# Editing a minibinder against barstar

The binder covered a patch of its target where a helix lies beside beta strands, presenting hydrophobic side chains bordered by acidic ones. The target was a barstar from Cyanophyceae, an inhibitor of the ribonuclease barnase, and the binder was a helical protein of 78 residues. All structures and binding effects described here were predicted by computer, not measured.

Target sequence: MNNILATLQGDREPGIYTITGDLALDELIAACEERHFKLFVIEGDRIASKSDFLRESSQVMNFPDYFGANWDGFEECLTDLEWLPANGYVVLYLHPEHFATAQPDDWAVLISILRSAVEQWKDTESPLFVFLQPHPSSSIEFEKL

Starting binder sequence: SEEARRRFIDFILEELRKEIEEEGVSLEEVREVLEEAFEEGRISEEEAERQIENPDELRFKLNAYLVLIRRLLEERSQ

The two are predicted to dock like this:
């Protein structure tokens, strides 16, 4: 938990990280409120497909009515977020292994989009952080916090 | 204040009523875990009071609170 908060304070650059310890969600909510960050929590327990992910993420991030439910539309909305202005954005993706295991090719596309979005937001004053919390037995690996 | 805390909890329960019922959990049980979270300082009363004065803004945060509620319920059953 302390590594996550330090990352939001600037100790690490924006990026995609794997959370390996206990996550105190109430502390993350409070930290985002204090910093005027928007926190998006994606519950991956029932996300096992591209269509599941696009539906859930569009609801979580309040994508506008013109959202086309496809990867191009997801990338366009994720790099826009004008309807949710903030000092920064945090995506917390819980149990991502279900999607990653069920549809690895679409999972790779998602990861590519997330990396591109992180880089695009670096050119602004509002960083994007992505935290993945897989089950401890999962093989999903990004820089660990 | 006690009134702002009650209004915050009532708002959360009403907005997430369908999701809570789909979980198979009573609204009363969810109220109990939220009350406990306030008493333990896990949810700031000052912040909740500020948020309830801006309900349109609070609606954008309902997803995070739903996930928090699920975690609080899991903690209770352990």
């Amino acid at each position: 938990m302390n590594n996550i908060l330090a990352t939001l304070q600037g100790d690490r650059e924006p990026g995609i990280y794997t959370i390996t310890g206990d996550l105190a969600l109430d502390e993350l909510i409070a930290a985002c409120e204090e910093r005027h960050f928007k926190l998006f929590v994606i519950e991956g327990d029932r996300i096992a497909s591209k269509s599941d992910f696009l539906r859930e993420s569009s609801q979580v991030m309040n994508f506008p009515d013109y959202f086309g439910a496809n990867w191009d539309g997801f990338e366009e909305c994720l790099t826009d977020l004008e309807w949710l202005p903030a000092n920064g954005y945090v995506v917390l993706y819980l149990h991502p292994e279900h999607f990653a295991t069920a549809q690895p090719d679409d999972w790779a596309v998602l990861i590519s989009i997330l990396r591109s979005a992180v880089e695009q937001w670096k050119d602004t004053e509002s960083p994007l952080f992505v935290f993945l919390q897989p089950h401890p037995s999962s093989s999903i690996e990004f820089e660990k916090l | 204040s006690e009134e702002a805390r009650r209004r915050f909890i009532d708002f959360i329960l009403e907005e997430l009523r369908k999701e809570i019922e789909e979980e198979g959990v009573s609204l009363e049980e969810v109220r109990e875990v939220l009350e406990e979270a306030f008493e333990e300082g896990r949810i700031s009363e000052e912040e909740a009071e500020r948020q309830i004065e801006n309900p349109d803004e609070l609606r954008f945060k309902l997803n995070a609170y739903l996930v928090l509620i699920r975690r609080l319920l899991e903690e209770r059953s352990q």

In the starting model, the binder's fourth helix supplied most of the interface, placing Ala64, Val67 and Leu68 over the target's Leu25, Ile29 and Val41. The binder's Arg42 and Lys61 formed salt bridges with target Asp26 and Glu33, respectively. Each mutant was made from the best design so far and compared with it, and its edits were kept only if the prediction improved.

## 1. Positions 50, 60 and 70

The first mutant changed arginine 50 to histidine, phenylalanine 60 to tyrosine and arginine 70 to histidine. The arginines had only grazed target Glu33 and Glu43, respectively, while Phe60 had rested against target Asn62 and Leu84. The combination was predicted to be neutral. Tyr60 kept both contacts and added a hydrogen bond to target Asn62, but binder Val67 lost touch with target Glu43, so small gains and losses may have cancelled.

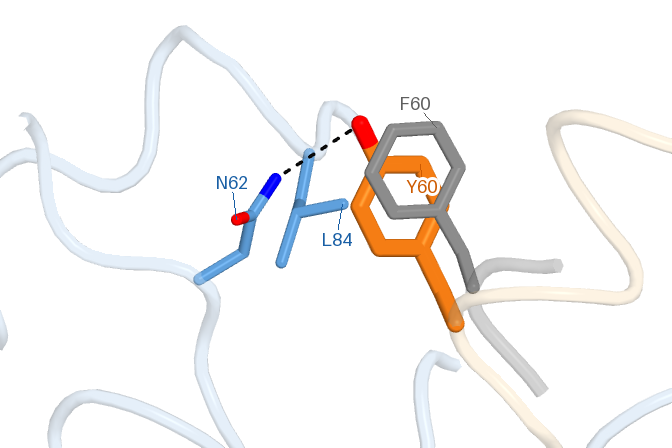
Phenylalanine 60 to tyrosine beside target Asn62 and Leu84, with the old side chain gray, the new one orange and target residues blue. Only one of the repeated predictions is pictured each time, with dashes for its possible hydrogen bonds; only those that persist from model to model count as bonds in the text.

## 2. Position 63

The edit of asparagine 63 to serine shortened a fourth-helix residue that had touched target Val60 and hydrogen-bonded to the backbone of target Val41. The predicted effect was negative. The binder could not be placed reliably, perhaps because serine was too short to reach that backbone.

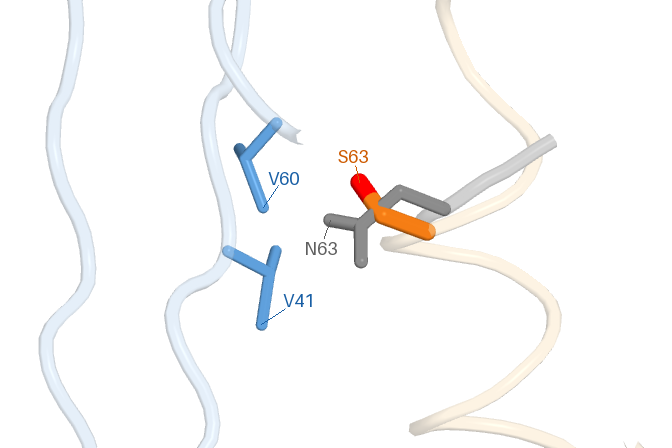
Asparagine 63 to serine, with target Val41 and Val60.

## 3. Position 42

Changing arginine 42 to tyrosine replaced the loop residue that had lain against target Asp26 and paired with its charge. This mutant was predicted to bind much more weakly. No dependable complex emerged, plausibly because an uncharged ring could not replace the salt bridge.

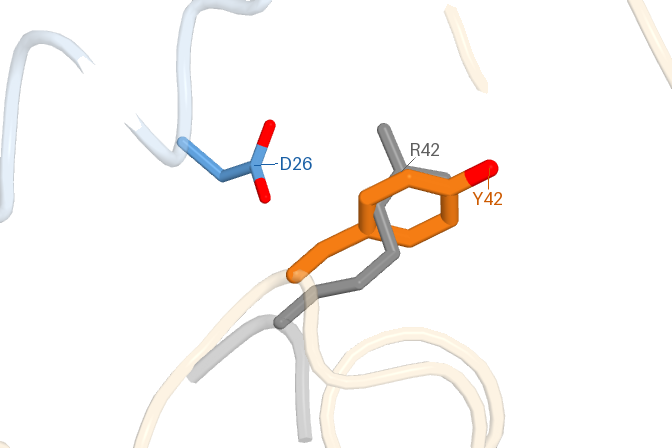
Arginine 42 to tyrosine, with target Asp26.

## 4. Position 64

The edit of alanine 64 to tryptophan fell in the middle of the interface, where the methyl group had met target Ile29. It was predicted to be strongly deleterious. The binding arrangement became uncertain, and the bulky indole probably had no room in such a closely fitted site.

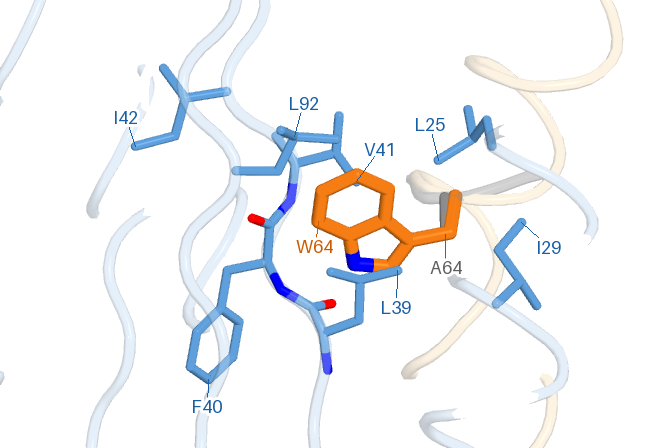
Alanine 64 to tryptophan, laid onto the earlier design's pose, among target residues including Leu25, Ile29, Leu39 and Val41.

## 5. Position 51

In the third helix, changing glutamine 51 to asparagine trimmed a side chain that had just brushed target Glu33. The mutant was predicted to bind far better and became the best design so far. Asn51 also made only faint contact, but binder Arg50 now formed a salt bridge with target Glu33. The shorter amide may have helped indirectly, by letting its neighbor reach the acid.

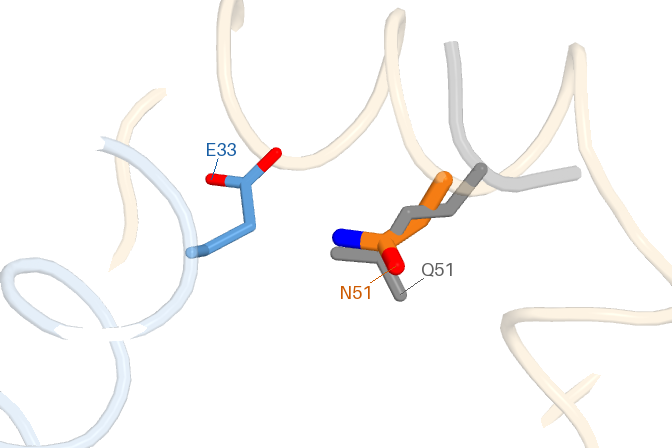
Glutamine 51 to asparagine, with target Glu33.

## 6. Positions 42, 50 and 68

This mutant changed arginine 42 to lysine, arginine 50 to isoleucine and leucine 68 to methionine. The arginines had formed salt bridges with target Asp26 and Glu33, and Leu68 had nestled against target Leu25, Asp26 and Ile29. The predicted effect was strongly negative, and the model gave no reliable placement. Isoleucine could not keep a salt bridge, but any of the edits might have been responsible.

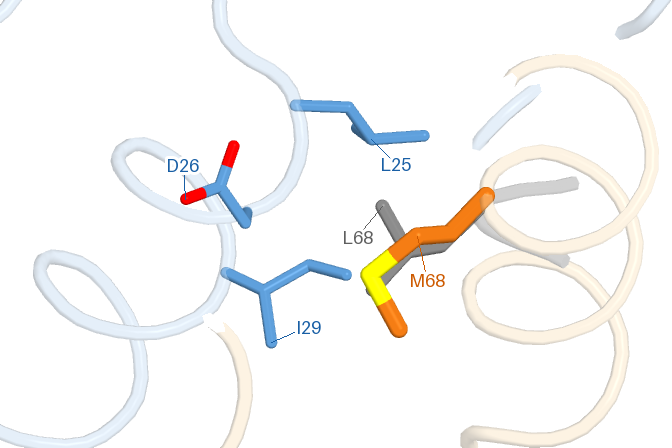
Leucine 68 to methionine, with target Leu25, Asp26 and Ile29.

## 7. Position 63

Changing asparagine 63 to leucine replaced the amide beside target Val60 with a hydrocarbon of similar size. The mutant was predicted to bind worse. Leu63 still touched Val60, but binder Ala64 lost target Ile29, and target Glu43 lost its contact with binder Val67 and its salt bridge with binder Arg70. Together with the serine result, this suggested that both length and polarity mattered for seating the helix.

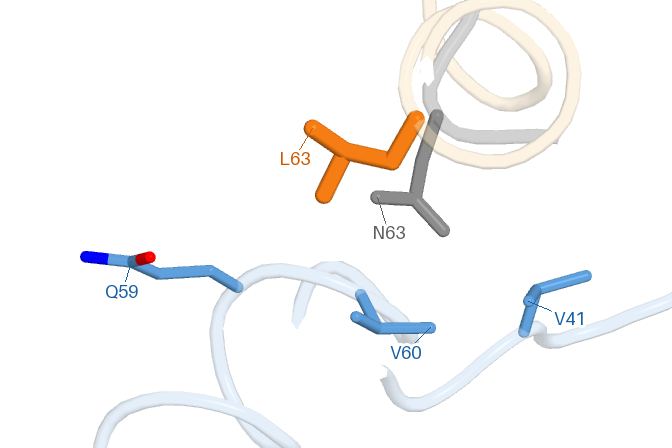
Asparagine 63 to leucine, with target Val41, Gln59 and Val60.

## 8. Positions 42, 47 and 71

The edits were arginine 42 to alanine, glutamate 47 to aspartate and arginine 71 to lysine. Arg42 had paired with target Asp26, Glu47 had sat near the like charge of target Glu33, and Arg71 had touched target Leu25 and hydrogen-bonded to the backbone of target Leu23. Together they were predicted to be highly deleterious, leaving no trustworthy complex. Loss of the Asp26 salt bridge was a plausible cause, though it was not isolated.

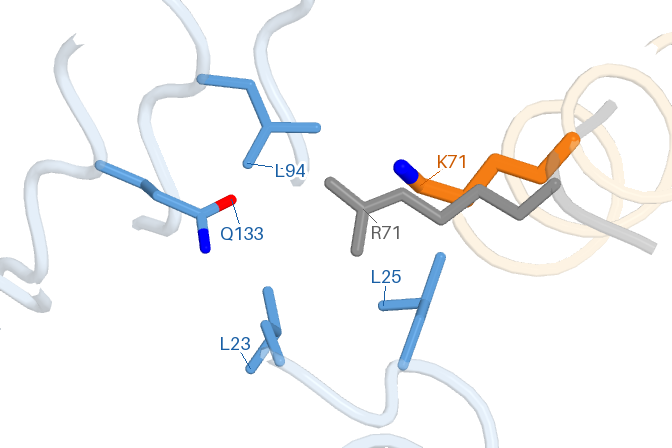
Arginine 71 to lysine, with target Leu23, Leu25, Leu94 and Gln133.

## 9. Position 65

The edit of tyrosine 65 to alanine removed a fourth-helix ring that had leaned on target Ile29. This mutant was predicted to bind far more weakly. Its position on the target was unresolved; the ring had probably covered hydrophobic surface and may also have braced the binder's own helices.

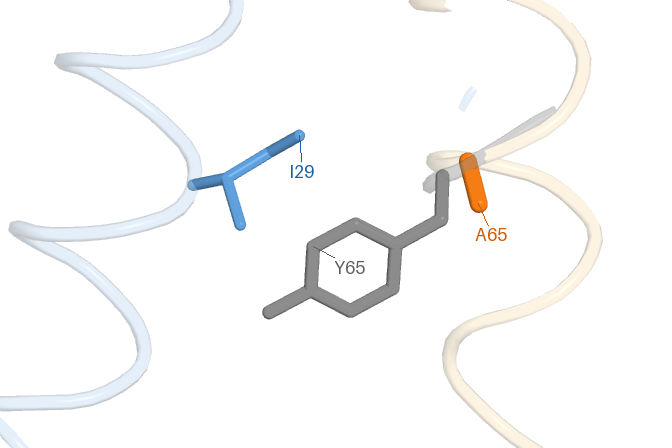
Tyrosine 65 to alanine, with target Ile29.

## 10. Positions 42, 63 and 68

This mutant combined arginine 42 to aspartate, asparagine 63 to serine and leucine 68 to serine. On the target, the arginine had engaged Asp26, the asparagine Val60, and the leucine Leu25, Asp26 and Ile29. The predicted effect was large and negative. No convincing arrangement was found, and likely contributors included an acid facing target Asp26 and the loss of hydrophobic packing.

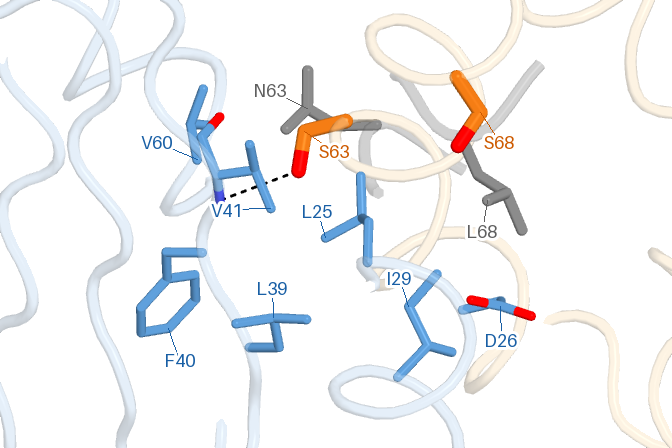
Asparagine 63 to serine and leucine 68 to serine, with target residues including Leu25, Ile29, Val41 and Val60.

## 11. Positions 17, 47 and 61

The edits were arginine 17 to glutamate, glutamate 47 to glutamine and lysine 61 to phenylalanine. Arg17, in the first helix, had made no lasting target contact, Glu47 had faced target Glu33, and Lys61 by now only skimmed that acid. The mutant was predicted to bind much more tightly, and all three edits were carried forward.

Gln47 touched target Ala30 and hydrogen-bonded to Glu33, while Phe61 lay against target Cys32, Glu33 and Leu39. Glu17 stayed out of the interface. Binder Phe60 traded target Asn62 for Lys38, binder Ala64 and Tyr65 gained target Leu39 and Glu33, respectively, and binder Arg50 lost its salt bridge. Turning a repulsion into a hydrogen bond probably helped, although this mutant alone could not apportion the credit.

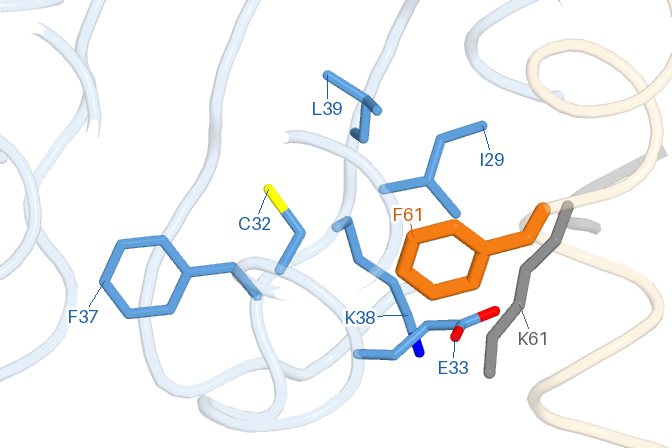
Lysine 61 to phenylalanine, with target residues including Cys32, Glu33 and Leu39.

## 12. Position 61

Changing phenylalanine 61 to lysine restored the original residue where the ring had touched target Cys32, Glu33 and Leu39. The reversal was predicted to be neutral, so Phe61 stayed. Lys61 formed a salt bridge with target Glu33, while the contacts just gained by binder Phe60, Ala64 and Tyr65 disappeared. The preceding gain therefore seemed to rest on the other two edits, more plausibly on Gln47, which touched the target.

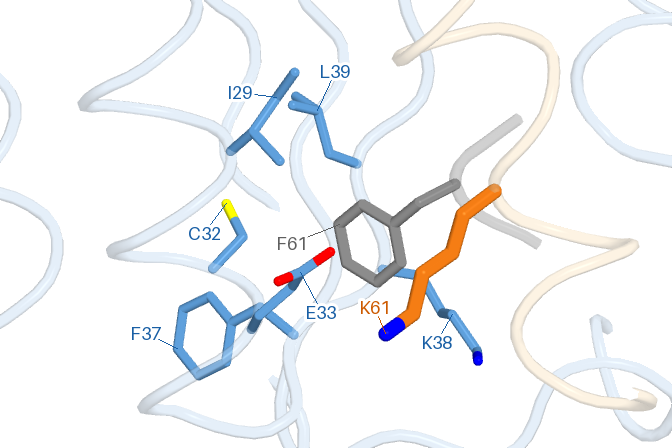
Phenylalanine 61 to lysine, with target residues including Cys32, Glu33 and Leu39.

## 13. Position 61

The edit of phenylalanine 61 to methionine exchanged the same ring, beside target Cys32, Glu33 and Leu39, for a flexible chain. The mutant was predicted to bind about equally well and was not kept. Met61 contacted target Glu33, Lys38 and Leu39, suggesting that this site did not require an aromatic group.

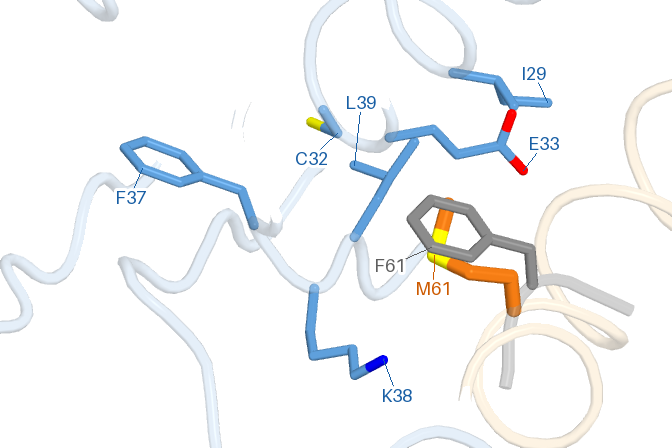
Phenylalanine 61 to methionine, with target residues including Glu33, Lys38 and Leu39.

## 14. Positions 42, 60 and 61

This mutant changed arginine 42 to histidine, phenylalanine 60 to methionine and phenylalanine 61 to glutamine. Arg42 had paired with target Asp26, Phe60 had touched target Lys38 and Leu84, and Phe61 had covered target Cys32, Glu33 and Leu39. The predicted effect was negative. His42 offered Asp26 a hydrogen bond in place of the salt bridge, Met60 kept both contacts, and Gln61 made only glancing ones. Binder Arg71 also lost its hydrogen bond to target Leu23. Weaker charge pairing, looser packing or both could have been the cause.

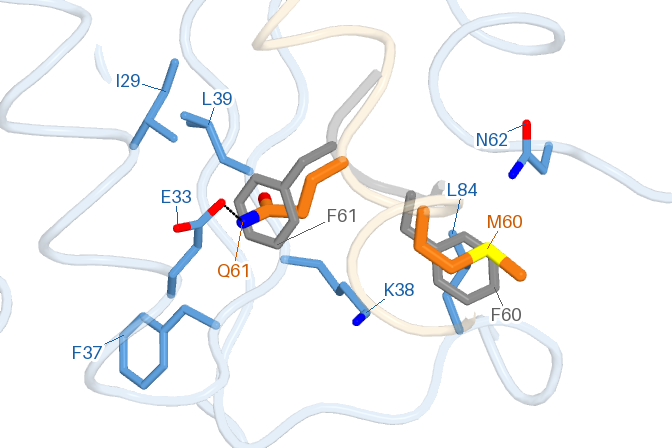
Phenylalanine 61 to glutamine and phenylalanine 60 to methionine, with target residues including Glu33, Lys38, Leu39 and Leu84.

## 15. Positions 42, 64 and 68

The edits were arginine 42 to serine, alanine 64 to glutamate and leucine 68 to isoleucine. The arginine had held target Asp26, and the other two had together covered target Leu25, Asp26, Ile29 and Leu39. The mutant was predicted to bind far worse and could not be positioned with confidence. Burying a charge at position 64 while removing a salt bridge would be costly, but the effects were not separated.

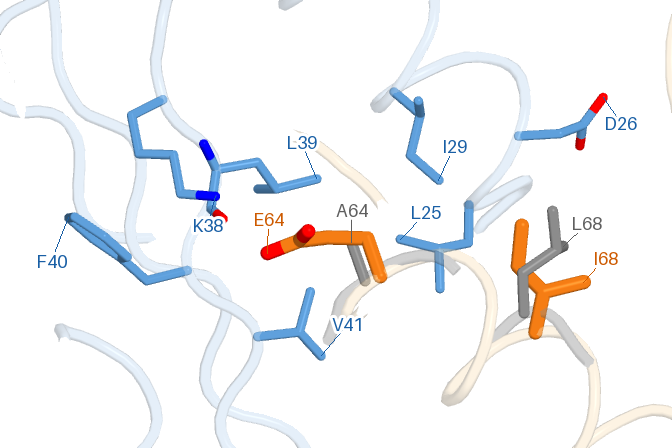
Alanine 64 to glutamate and leucine 68 to isoleucine, with target residues including Leu25, Asp26, Ile29 and Leu39.

## 16. Positions 15, 47 and 59

This mutant changed glutamate 15 to arginine, glutamine 47 to threonine and arginine 59 to glutamate. Only Gln47 had made steady contacts, with target Ala30 and Glu33. The combination was predicted to be deleterious. Thr47 hardly reached either residue, and binder Arg42 lost its packing against target Asp26, although binder Phe61 gained target Ile29. Threonine was probably too short for the hydrogen bond, but the two charge reversals might have acted indirectly.

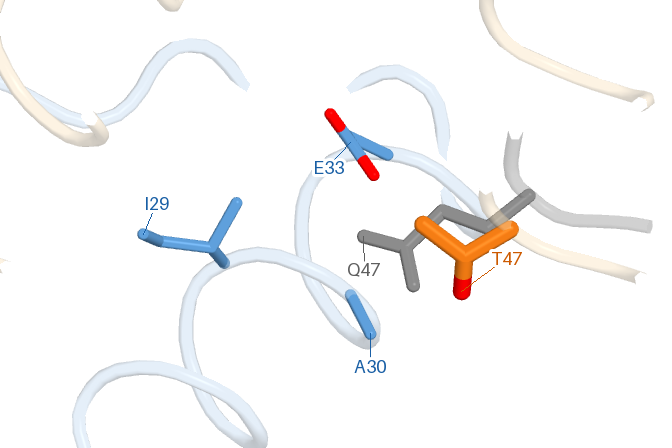
Glutamine 47 to threonine, with target Ile29, Ala30 and Glu33.

## 17. Position 71

Changing arginine 71 to leucine replaced a side chain that had hydrogen-bonded to the backbone of target Leu23. The predicted effect was negligible, and arginine was retained. Leu71 settled against target Leu25, while binder Ala64 lost target Leu39. The new hydrophobic contact may have offset the losses.

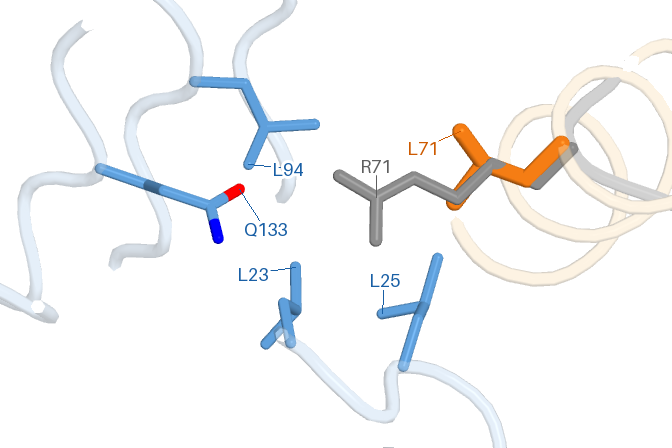
Arginine 71 to leucine, with target Leu23, Leu25, Leu94 and Gln133.

## 18. Position 60

The edit of phenylalanine 60 to threonine put a small polar residue where the ring had met target Lys38 and Leu84. It was predicted to be beneficial and was kept. Thr60 preserved both contacts and added a hydrogen bond to target Lys38, which likely suited this partly polar site.

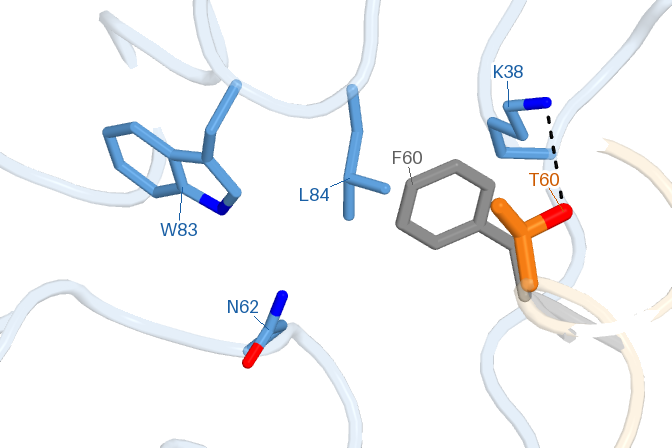
Phenylalanine 60 to threonine, with target Lys38, Asn62, Trp83 and Leu84.

## What the predictions favored

The best design overall came from mutant 18: SEEARRRFIDFILEELEKEIEEEGVSLEEVREVLEEAFEEGRISEEQAERNIENPDELRTFLNAYLVLIRRLLEERSQ

It carried Glu17, Gln47, Asn51, Thr60 and Phe61, and was predicted to bind far better than the starting design, through a confidently modelled interface.

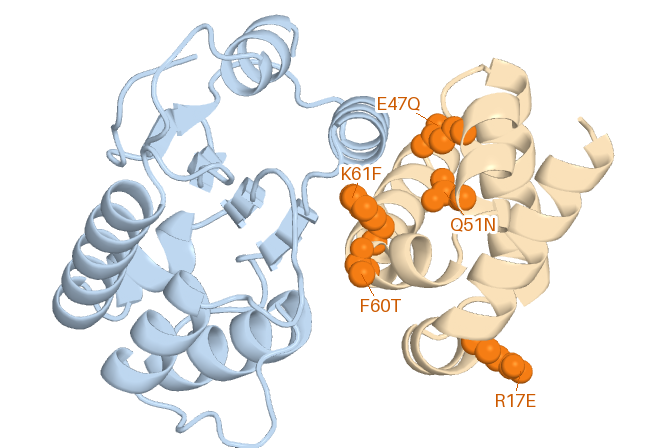
The final complex, with the target pale blue, the binder pale orange and side chains that differ from the start as orange spheres.

The predictions favored a closely fitted helix, with binder Ala64, Tyr65, Val67 and Leu68 covering target Leu25, Ile29, Leu39 and Val41. Single edits supported a small residue at 64 and a large one at 65, whereas Leu68 was never edited alone and Val67 was never edited at all.

Around that core, they favored matched polar partners: arginine at 42 for target Asp26, amides at 47 and 51 for target Glu33, threonine at 60 for target Lys38, and asparagine at 63 for the backbone of target Val41. Binder Glu57 and Arg70 added salt bridges to target Lys38 and Glu43 in the final model. Position 61 accepted phenylalanine, methionine or lysine, and position 71 arginine or leucine. The predictions argued against bulk at 64, losing the ring at 65, and replacing Arg42 or Asn63. Less directly, they also disfavored a charge at 64 and acids facing target Asp26 or Glu33.